Antibody variants against a DUF3791 domain-containing protein

Target, a DUF3791 domain-containing protein from the Terrabacteria group: MTELEHRQIDFSVFVLYRLAERWNKSVPETYRILDKADALDGYLIPGYDMLHTLGSEYLINDVTDYVRDHGALV

Starting antibody Fv, numbered sequentially along each chain: VH: QVQLQQSGPRLVRPSQTLSLTCAISGDSVSNTDSLWNWIRQSPSRGLEWLGYTFYNGKWRNDYAVSVKSRITVNPDTSRNQFTLQLNSVTPEDTALYYCARPGGKGYFDYWGQGTLVTVSS VL: QSALTQPASVSGSPGQSITISCTGTSSDVYSMNYVSWYQQHPDKAPKVLLYYVSERVSGVSSRFSGSKSGNTASLTISGLQAEDQADYHCSSPGLEEGTVFGGGTKLTVL

Modelled complex:
């Protein structure tokens, strides 16, 4: 696993746990919402270079908007 | 090579609006990989991030809590530049103002030359 | 991070090593993985030395190194030289702000 891939995974895990807290949901349920919206491979991973530089409150709001645009009820 | 060239007045009276411009060469203000930041520095507060604008399909902004009610950062795509407006300034806004762009690693790799703005009657 | 705390000043003699600390809040250890360090000489813009805690920017001397333990990042300058006399700033991503800077540390070389 490359250094970049490690950072992308750590970033995605950070976002996952913050979203679970924000949405008041379990981590497994939060993961299923992200997966259904294709937010991991479709957004967080390809967008890592820019997204990881944002302030965390802004970032969590942005990912929430992303999954809502893809049909999630959060 | 990316370069940031600042311009704007160096003396502003209290209660007026501070306006600064940052002209970009070697990159586009609408580059989806770039965040366009304003940072200021004073002896009492050190380096202080003020806000940014960026384009990711829409123009987005975020601002520091301490100035959020008074600040606007706007792009100008026709001139390839971005601006800072800080309303209702007081002497506490006296500082050296920088525009800056982060690289893909999140650190600020490009800085303007700096503009010392004095807020005094 | 909500705030980053640095010592106001540190000093050292030529040839010595010194360390500058940058401490965030205990509740936001993740953002400390993205600490950057800047050197600033008088009348100059800050110049980045390190990012991601310990990664040197191309062209930066190996005398500059970085580390992290918990919510504290450290910049170490070995083989101290007169031209290292400057202000040093740490930064990280913020919680409610895009970027948070430490208060800065003045390094004096005696």
């Amino acid at each position: 696993m490359t250094e970049l891939e490690h950072r992308q995974i750590d970033f995605s895990v950070f976002v996952l746990y913050r979203l679970a807290e924000r949405w008041n949901k379990s981590v497994p349920e939060t993961y299923r919402i992200l997966d259904k919206a294709d937010a991991l491979d479709g957004y967080l991973i390809p967008g890592y270079d820019m997204l990881h530089t944002l302030g965390s409150e802004y970032l969590i709001n942005d990912v929430t908007d992303y999954v809502r645009d893809h049909g999630a009820l959060v | 090579q990316v370069q940031l060239q600042q311009s704007g007045p160096r003396l502003v009276r209290p209660s007026q609006t501070l306006s600064l411009t940052c002209a970009i060469s070697g990159d586009s203000v609408s580059n989806t990989d770039s965040l366009w930041n304003w940072i200021r520095q004073s002896p009492s507060r050190g380096l202080e991030w003020l806000g940014y604008t960026f384009y990711n399909g829409k123009w987005r902004n975020d601002y520091a809590v301490s100035v959020k009610s008074r600040i606007t950062v706007n792009p100008d795509t026709s001139r390839n530049q971005f601006t800072l407006q800080l309303n209702s300034v007081t002497p506490e806004d006296t500082a050296l103002y920088y525009c800056a762009r982060p690289g893909g690693k999140g650190y600020f790799d490009y800085w303007g030359q700096g503009t010392l703005v004095t807020v005094s009657s | 991070q909500s705030a980053l705390t640095q010592p106001a000043s540190v000093s050292g003699s030529p040839g010595q090593s010194i360390t500058i600390s940058c401490t965030g809040t205990s509740s936001d250890v993740y953002s400390m993985n993205y600490v950057s360090w800047y050197q600033q000489h008088p009348d100059k813009a800050p110049k980045v030395l390190l990012y991601y805690v310990s990664e040197r920017v191309s062209g930066v001397s190996s005398r500059f190194s970085g580390s992290k333990s918990g919510n504290t990042a450290s910049l170490t300058i070995s083989g101290l030289q007169a031209e290292d006399q400057a202000d040093y700033h740490c930064s990280s991503p913020g919680l409610e702000e895009g970027t948070v800077f430490g208060g800065g540390t003045k390094l004096t070389v005696l």

All structures and binding effects here are computed by a model rather than measured.

Trial 1. The mutations are L to V at heavy-chain position 35, R to S at heavy-chain position 60, and Y to T at light-chain position 34. L35 rests against target M50 and L54, R60 grazes target Y58 and D62, and Y34 hydrogen-bonds to target Y48 while leaning on H52. The variant likely ranks below the starting design, which remains the current lead. The model cannot place it reliably, so its contacts are unknown. Shortening these side chains may remove useful contact surface.

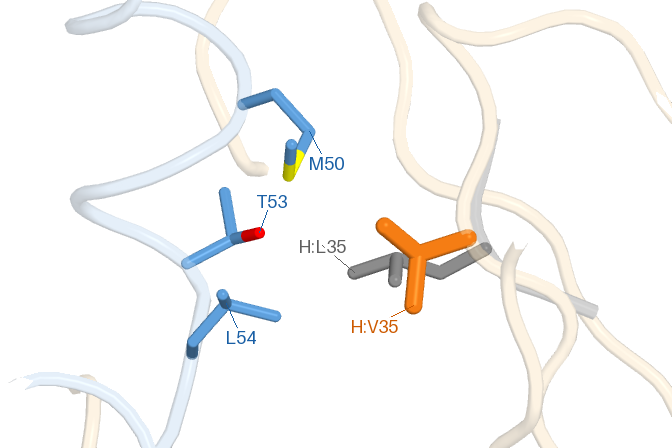
L to V at heavy-chain position 35, with the old side chain in gray, the new one in orange, and target M50, T53 and L54 in blue. In every panel, a dashed line is a polar contact in that particular model; only those that persist from model to model count as bonds in the text.

Trial 2. The heavy chain changes from R to T at position 60, in CDR-H2, and G to Y at position 104, in CDR-H3. R60 lightly touches target Y58 and D62, as G104 does target D49 and H52. In predicted binding, this is a large step backward, and the pair is dropped. No dependable structure emerges to distinguish the loss of arginine from possible crowding by tyrosine.

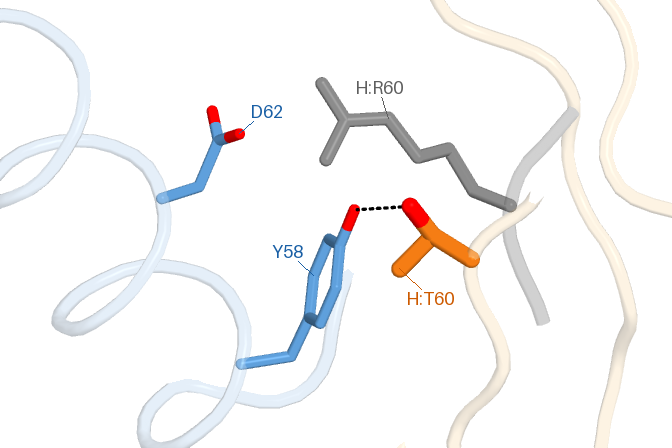
R to T at heavy-chain position 60, with target Y58 and D62.

Trial 3. The mutation is L to D at light-chain position 95, in CDR-L3. L95 lies against target E57, and their backbones share a hydrogen bond. The resulting antibody is predicted to bind far more tightly and becomes the current lead. D95 pairs its backbone with both target S56 and E57 and makes a further hydrogen bond to S56. In this setting, a short hydrogen-bond acceptor probably suits the start of the target helix better than leucine does.

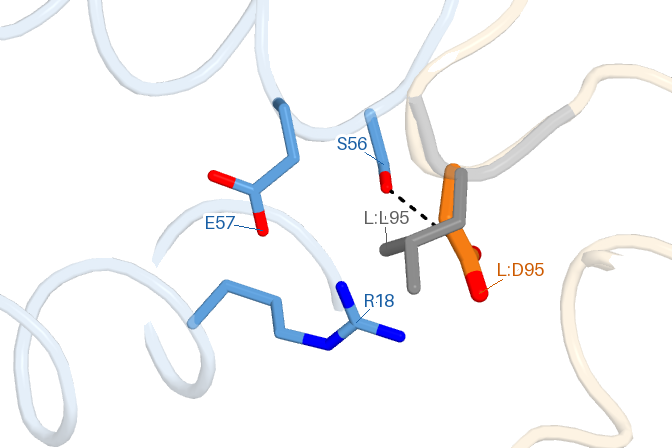
L to D at light-chain position 95, with target R18, S56 and E57.

Trial 4. G changes to T at heavy-chain position 104, where glycine just reaches target D49. The interface is expected to become neither stronger nor weaker, so the current lead stays. T104 settles against target D49, but that added contact apparently brings little on its own.

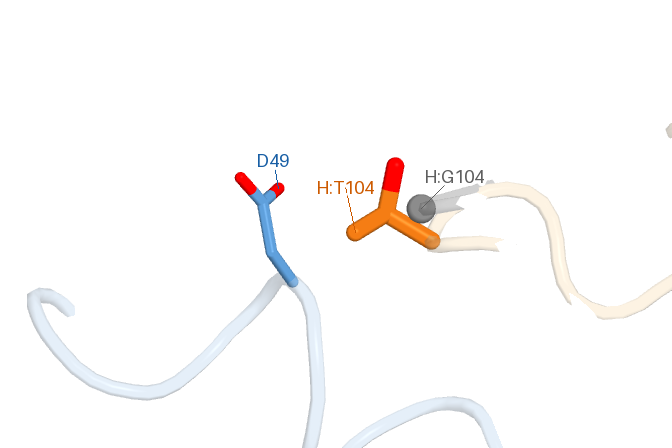
G to T at heavy-chain position 104, with target D49.

Trial 5. R changes to L at heavy-chain position 60. In the current lead, R60 hydrogen-bonds to target Y58 and forms a salt bridge with target D62. The modelled complex is less stable, and arginine is retained. L60 only brushes target Y58. Leucine has neither a charge nor a side-chain hydrogen-bond donor, which probably explains the loss.

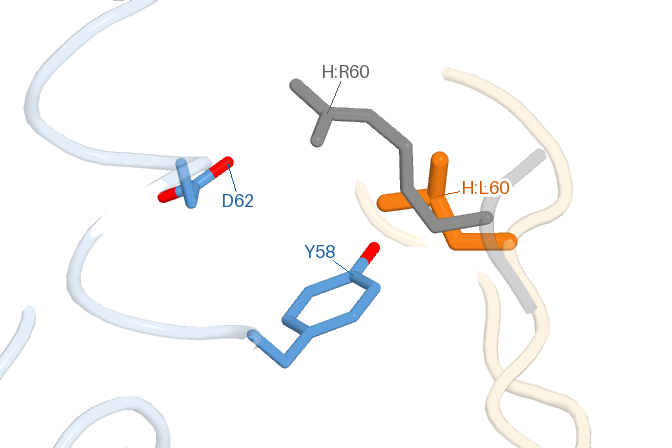
R to L at heavy-chain position 60, with target Y58 and D62.

Trial 6. The mutations are P to L at heavy-chain position 102, in CDR-H3, and E to D at light-chain position 97, in CDR-L3. P102 has no consistent target contact, and E97 skims target G55. The pair is likely an improvement and joins the current lead. L102 now rests on target T53, while D97 still only skims G55. The new packing is a plausible cause, although neither mutation is tested alone.

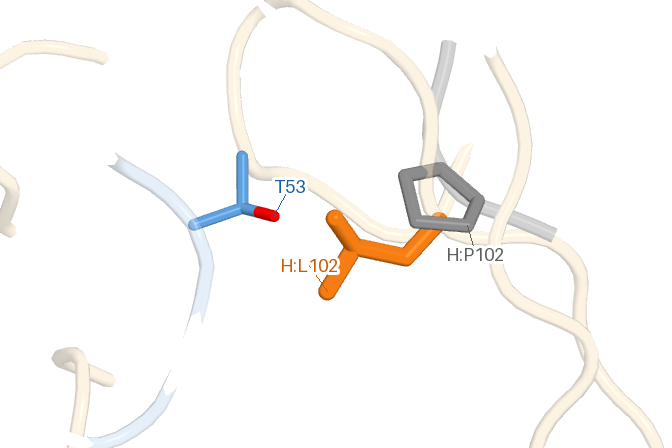
P to L at heavy-chain position 102, with target T53.

Trial 7. This trial combines N to T at heavy-chain position 56, G to T at heavy-chain position 104, and V to S at light-chain position 29. N56 sits against target M50, G104 grazes target D49, H52 and T53, and V29 makes no lasting contact. The variant likely ranks above the current lead and replaces it. T104 contacts target D49 and gains a backbone hydrogen bond to H52, while heavy-chain R60 settles onto target Y58. T56 loosens its contact with M50, and S29 stays unengaged. Since T104 alone is neutral in trial 4, the gain may depend on its companions or the changed background.

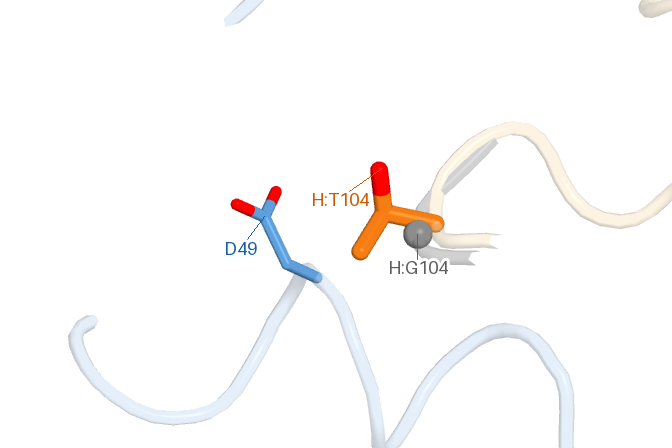
G to T at heavy-chain position 104, with target D49.

Trial 8. The light chain changes from Y to F at position 34, G to K at position 94, and E to R at position 96. Y34 engages target Y48 and H52, G94 pairs its backbone with target S56, and E96 brushes target E57. In predicted binding, the set is a major step backward and is discarded. The model finds no reliable arrangement. Losing the tyrosine hydroxyl, or adding bulk and positive charge around light-chain D95, could be responsible.

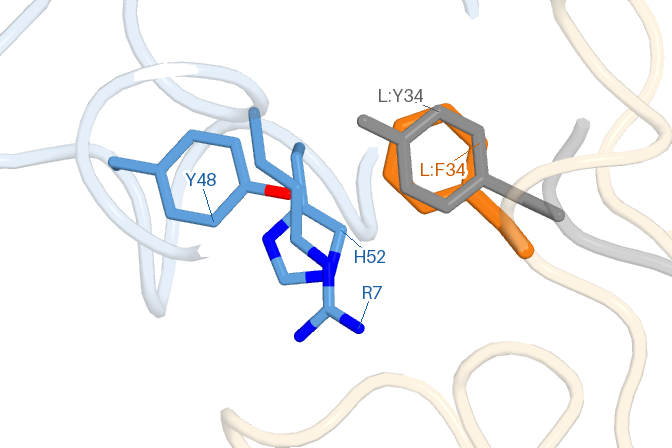
Y to F at light-chain position 34, with target R7, Y48 and H52.

Trial 9. The mutations are K to I at heavy-chain position 105 and Y to N at light-chain position 30, in CDR-L1. K105 scarcely reaches target H52, while Y30 lies across target D10, F11 and F14. The result is predicted to be a much looser binder, and the current lead stands. I105 gains a backbone hydrogen bond to H52, and light-chain E55 no longer sits near the like-charged target E3, but N30 contacts only F14. The lost aromatic packing probably outweighs those gains.

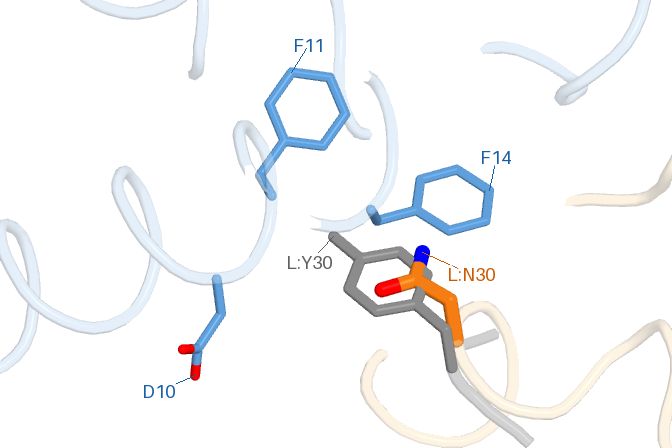
Y to N at light-chain position 30, with target D10, F11 and F14.

Trial 10. L changes to N at heavy-chain position 102, and Y to H at light-chain position 34. L102 rests on target T53, and Y34 hydrogen-bonds to target Y48 and lies against H52. The interface is expected to weaken, so neither is kept. Both new residues retain only faint contact with those partners. New packing by heavy-chain L35 on target M50 and light-chain D28 on target F14 apparently fails to compensate.

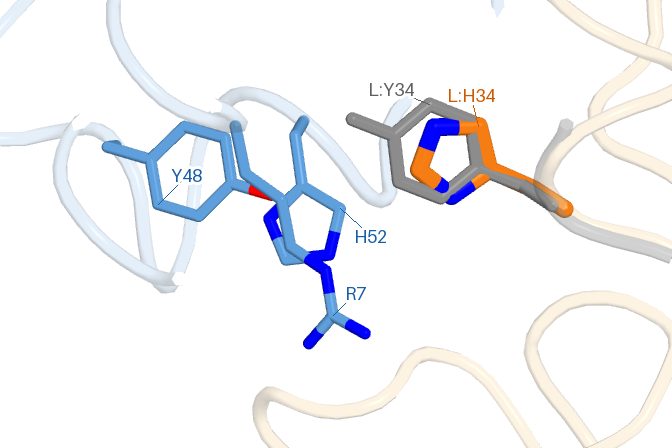
Y to H at light-chain position 34, with target R7, Y48 and H52.

Trial 11. The light chain changes from D to T at position 97 and G to P at position 98. D97 skims target G55, and G98 lightly touches target T53, L54 and G55. The modelled complex is far less stable, and the pair is dropped. T97 still skims G55 and P98 presses against L54, but light-chain Y52 loses its hydrogen bond to target H52. Replacing flexible glycine with rigid proline may reshape CDR-L3 and shift the fit.

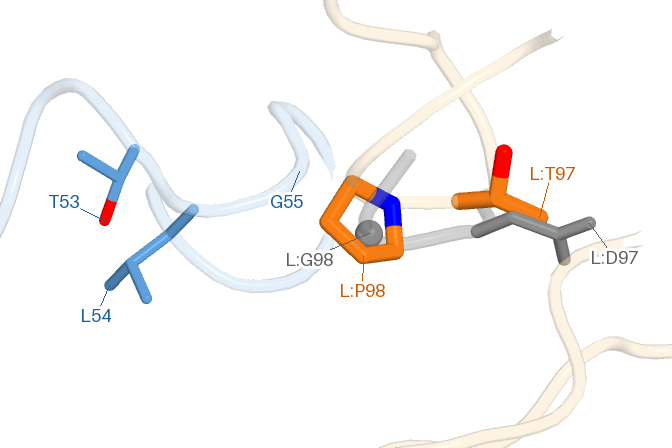
G to P at light-chain position 98 and D to T at position 97, with target T53, L54 and G55.

Trial 12. T changes to R at heavy-chain position 104, where threonine contacts target D49 and makes a backbone hydrogen bond to H52. This is likely a wash, so threonine stays. R104 lies against D49 without forming a salt bridge and loses the bond to H52, while light-chain D28 gains contact with target F14. These changes may offset each other.

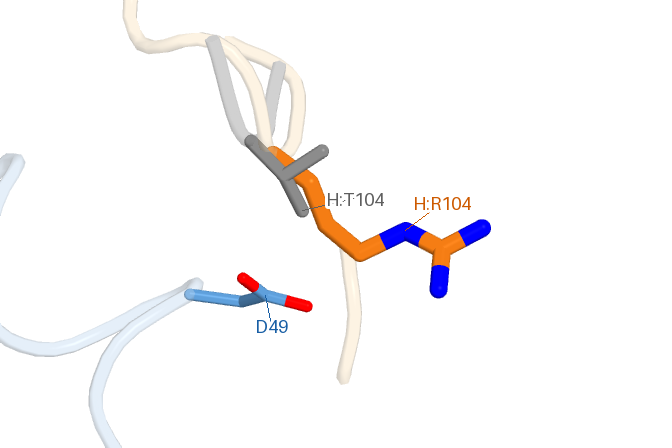
T to R at heavy-chain position 104, with target D49.

Trial 13. The mutations are T to I at heavy-chain position 104 and G to D at light-chain position 94. T104 engages target D49 and H52, and G94 bonds to the backbone of target S56. The variant likely ranks far below the current lead and is set aside. I104 keeps the D49 contact but loses the bond to H52, D94 keeps its backbone pairing, and light-chain Y30 loses its packing on target D10. These shifts hardly explain so large a drop. As position 104 tolerates other residues, losing glycine's backbone freedom is a possible cause.

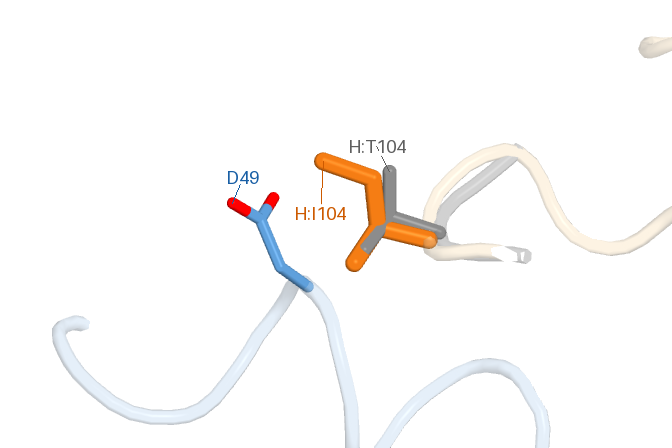
T to I at heavy-chain position 104, with target D49.

Trial 14. R changes to H at heavy-chain position 60, and V to P at light-chain position 57, in CDR-L2. R60 rests on target Y58 and forms a salt bridge with target D62, while V57 has no regular target contact. In predicted binding, this is a step backward, and the current lead is unchanged. H60 contacts and hydrogen-bonds to Y58 but lacks the salt bridge. That loss is the likely reason, as in trial 5, though proline could act indirectly.

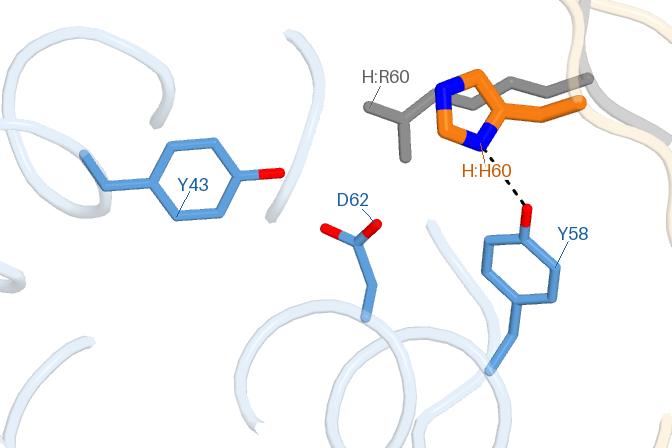
R to H at heavy-chain position 60, with target Y43, Y58 and D62.

Trial 15. Y changes to F at light-chain position 30, where tyrosine covers target D10, F11 and F14. The resulting antibody is predicted to bind about as tightly as the current lead, which is retained. F30 covers the same residues, suggesting that the ring does the work and the hydroxyl is dispensable.

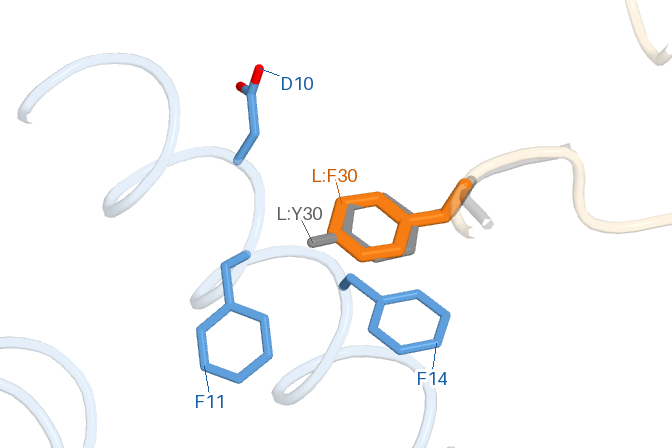
Y to F at light-chain position 30, with target D10, F11 and F14.

Trial 16. The mutations are F to V at heavy-chain position 54, R to Y at heavy-chain position 60, and D to H at light-chain position 95. F54 nestles among target M50, L54 and Y58, R60 engages target Y58 and D62, and D95 hydrogen-bonds to target S56 and E57. The complex is predicted to be much less stable, and the set is rejected. Its structure is too uncertain to read, but hydrophobic packing, the salt bridge and hydrogen bonding may all suffer.

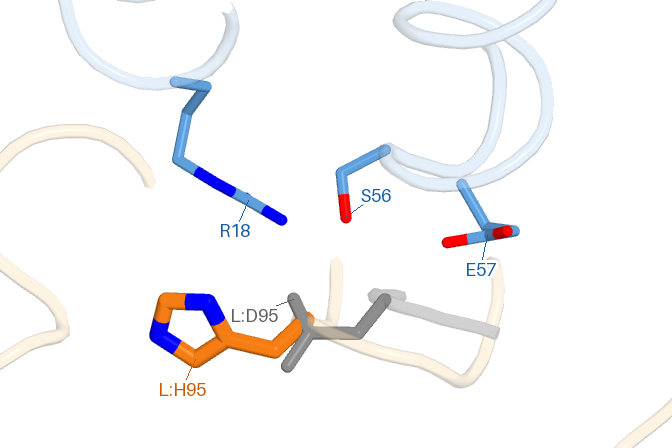
D to H at light-chain position 95, with target R18, S56 and E57.

Trial 17. The mutations are F to E at heavy-chain position 54, Y to L at light-chain position 34, and D to I at light-chain position 95. F54 contacts target M50, L54 and Y58, Y34 engages target Y48 and H52, and D95 bonds to target S56 and E57. The interface is expected to be about as strong as before, and the current lead stays. E54 merely grazes Y58, L34 keeps only H52, and I95 keeps only the backbone bond to E57. Elsewhere, heavy-chain L35 meets target M50, heavy-chain R60 hydrogen-bonds to target Y58, and light-chain D28 meets target F14. These gains may compensate, but the contacts do not fully explain such tolerance.

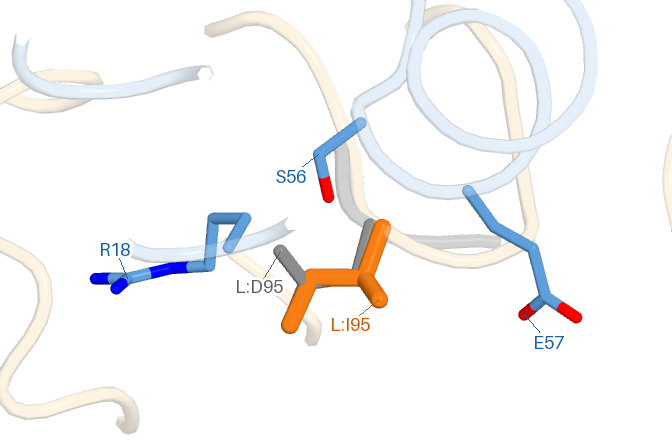
D to I at light-chain position 95, with target R18, S56 and E57.

Trial 18. K changes to L at heavy-chain position 105, in CDR-H3, where lysine only brushes target H52. The mutation is likely a wash and is not carried forward. L105 touches H52 just as faintly, so this side chain probably contributes little.

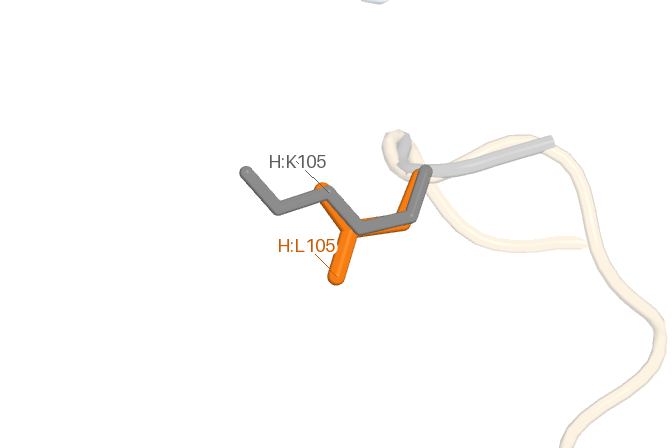
K to L at heavy-chain position 105.

The best design overall comes from trial 7 and is predicted to bind far better than the start, with a confidently modelled interface. It carries heavy-chain T56, L102 and T104 and light-chain S29, D95 and D97.

Final sequence: VH: QVQLQQSGPRLVRPSQTLSLTCAISGDSVSNTDSLWNWIRQSPSRGLEWLGYTFYTGKWRNDYAVSVKSRITVNPDTSRNQFTLQLNSVTPEDTALYYCARLGTKGYFDYWGQGTLVTVSS VL: QSALTQPASVSGSPGQSITISCTGTSSDSYSMNYVSWYQQHPDKAPKVLLYYVSERVSGVSSRFSGSKSGNTASLTISGLQAEDQADYHCSSPGDEDGTVFGGGTKLTVL

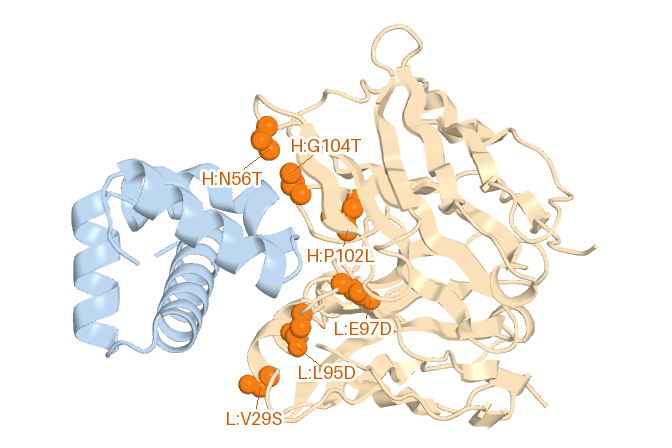
The whole final complex, with the target in pale blue, the antibody in pale orange, and side chains that differ from the start as orange spheres.

Against this target, the predictions favor a CDR-L3 that pairs its backbone with target S56 and E57. Aspartate at light-chain position 95 gives the only gain traced to a single mutation. They also favor arginine at heavy-chain position 60, for its salt bridge to target D62, and an aromatic ring, Y or F, at light-chain position 30 over target D10, F11 and F14.

Around these, the preferred design sets hydrophobic heavy-chain F54 against target M50, L54 and Y58, and heavy-chain L102 against target T53. Light-chain Y34 and Y52 hydrogen-bond to target Y48 and H52, respectively. Trial 17 cautions that F54, Y34 and D95 can be replaced together without a clear predicted cost. Heavy-chain position 104 accepts G, T or R, and position 105 accepts K or L.

The predictions argue against giving up heavy-chain R60 or the ring at light-chain position 30. They also favor keeping light-chain G94 and G98: every variant that replaces either fares much worse, although each carries other mutations too.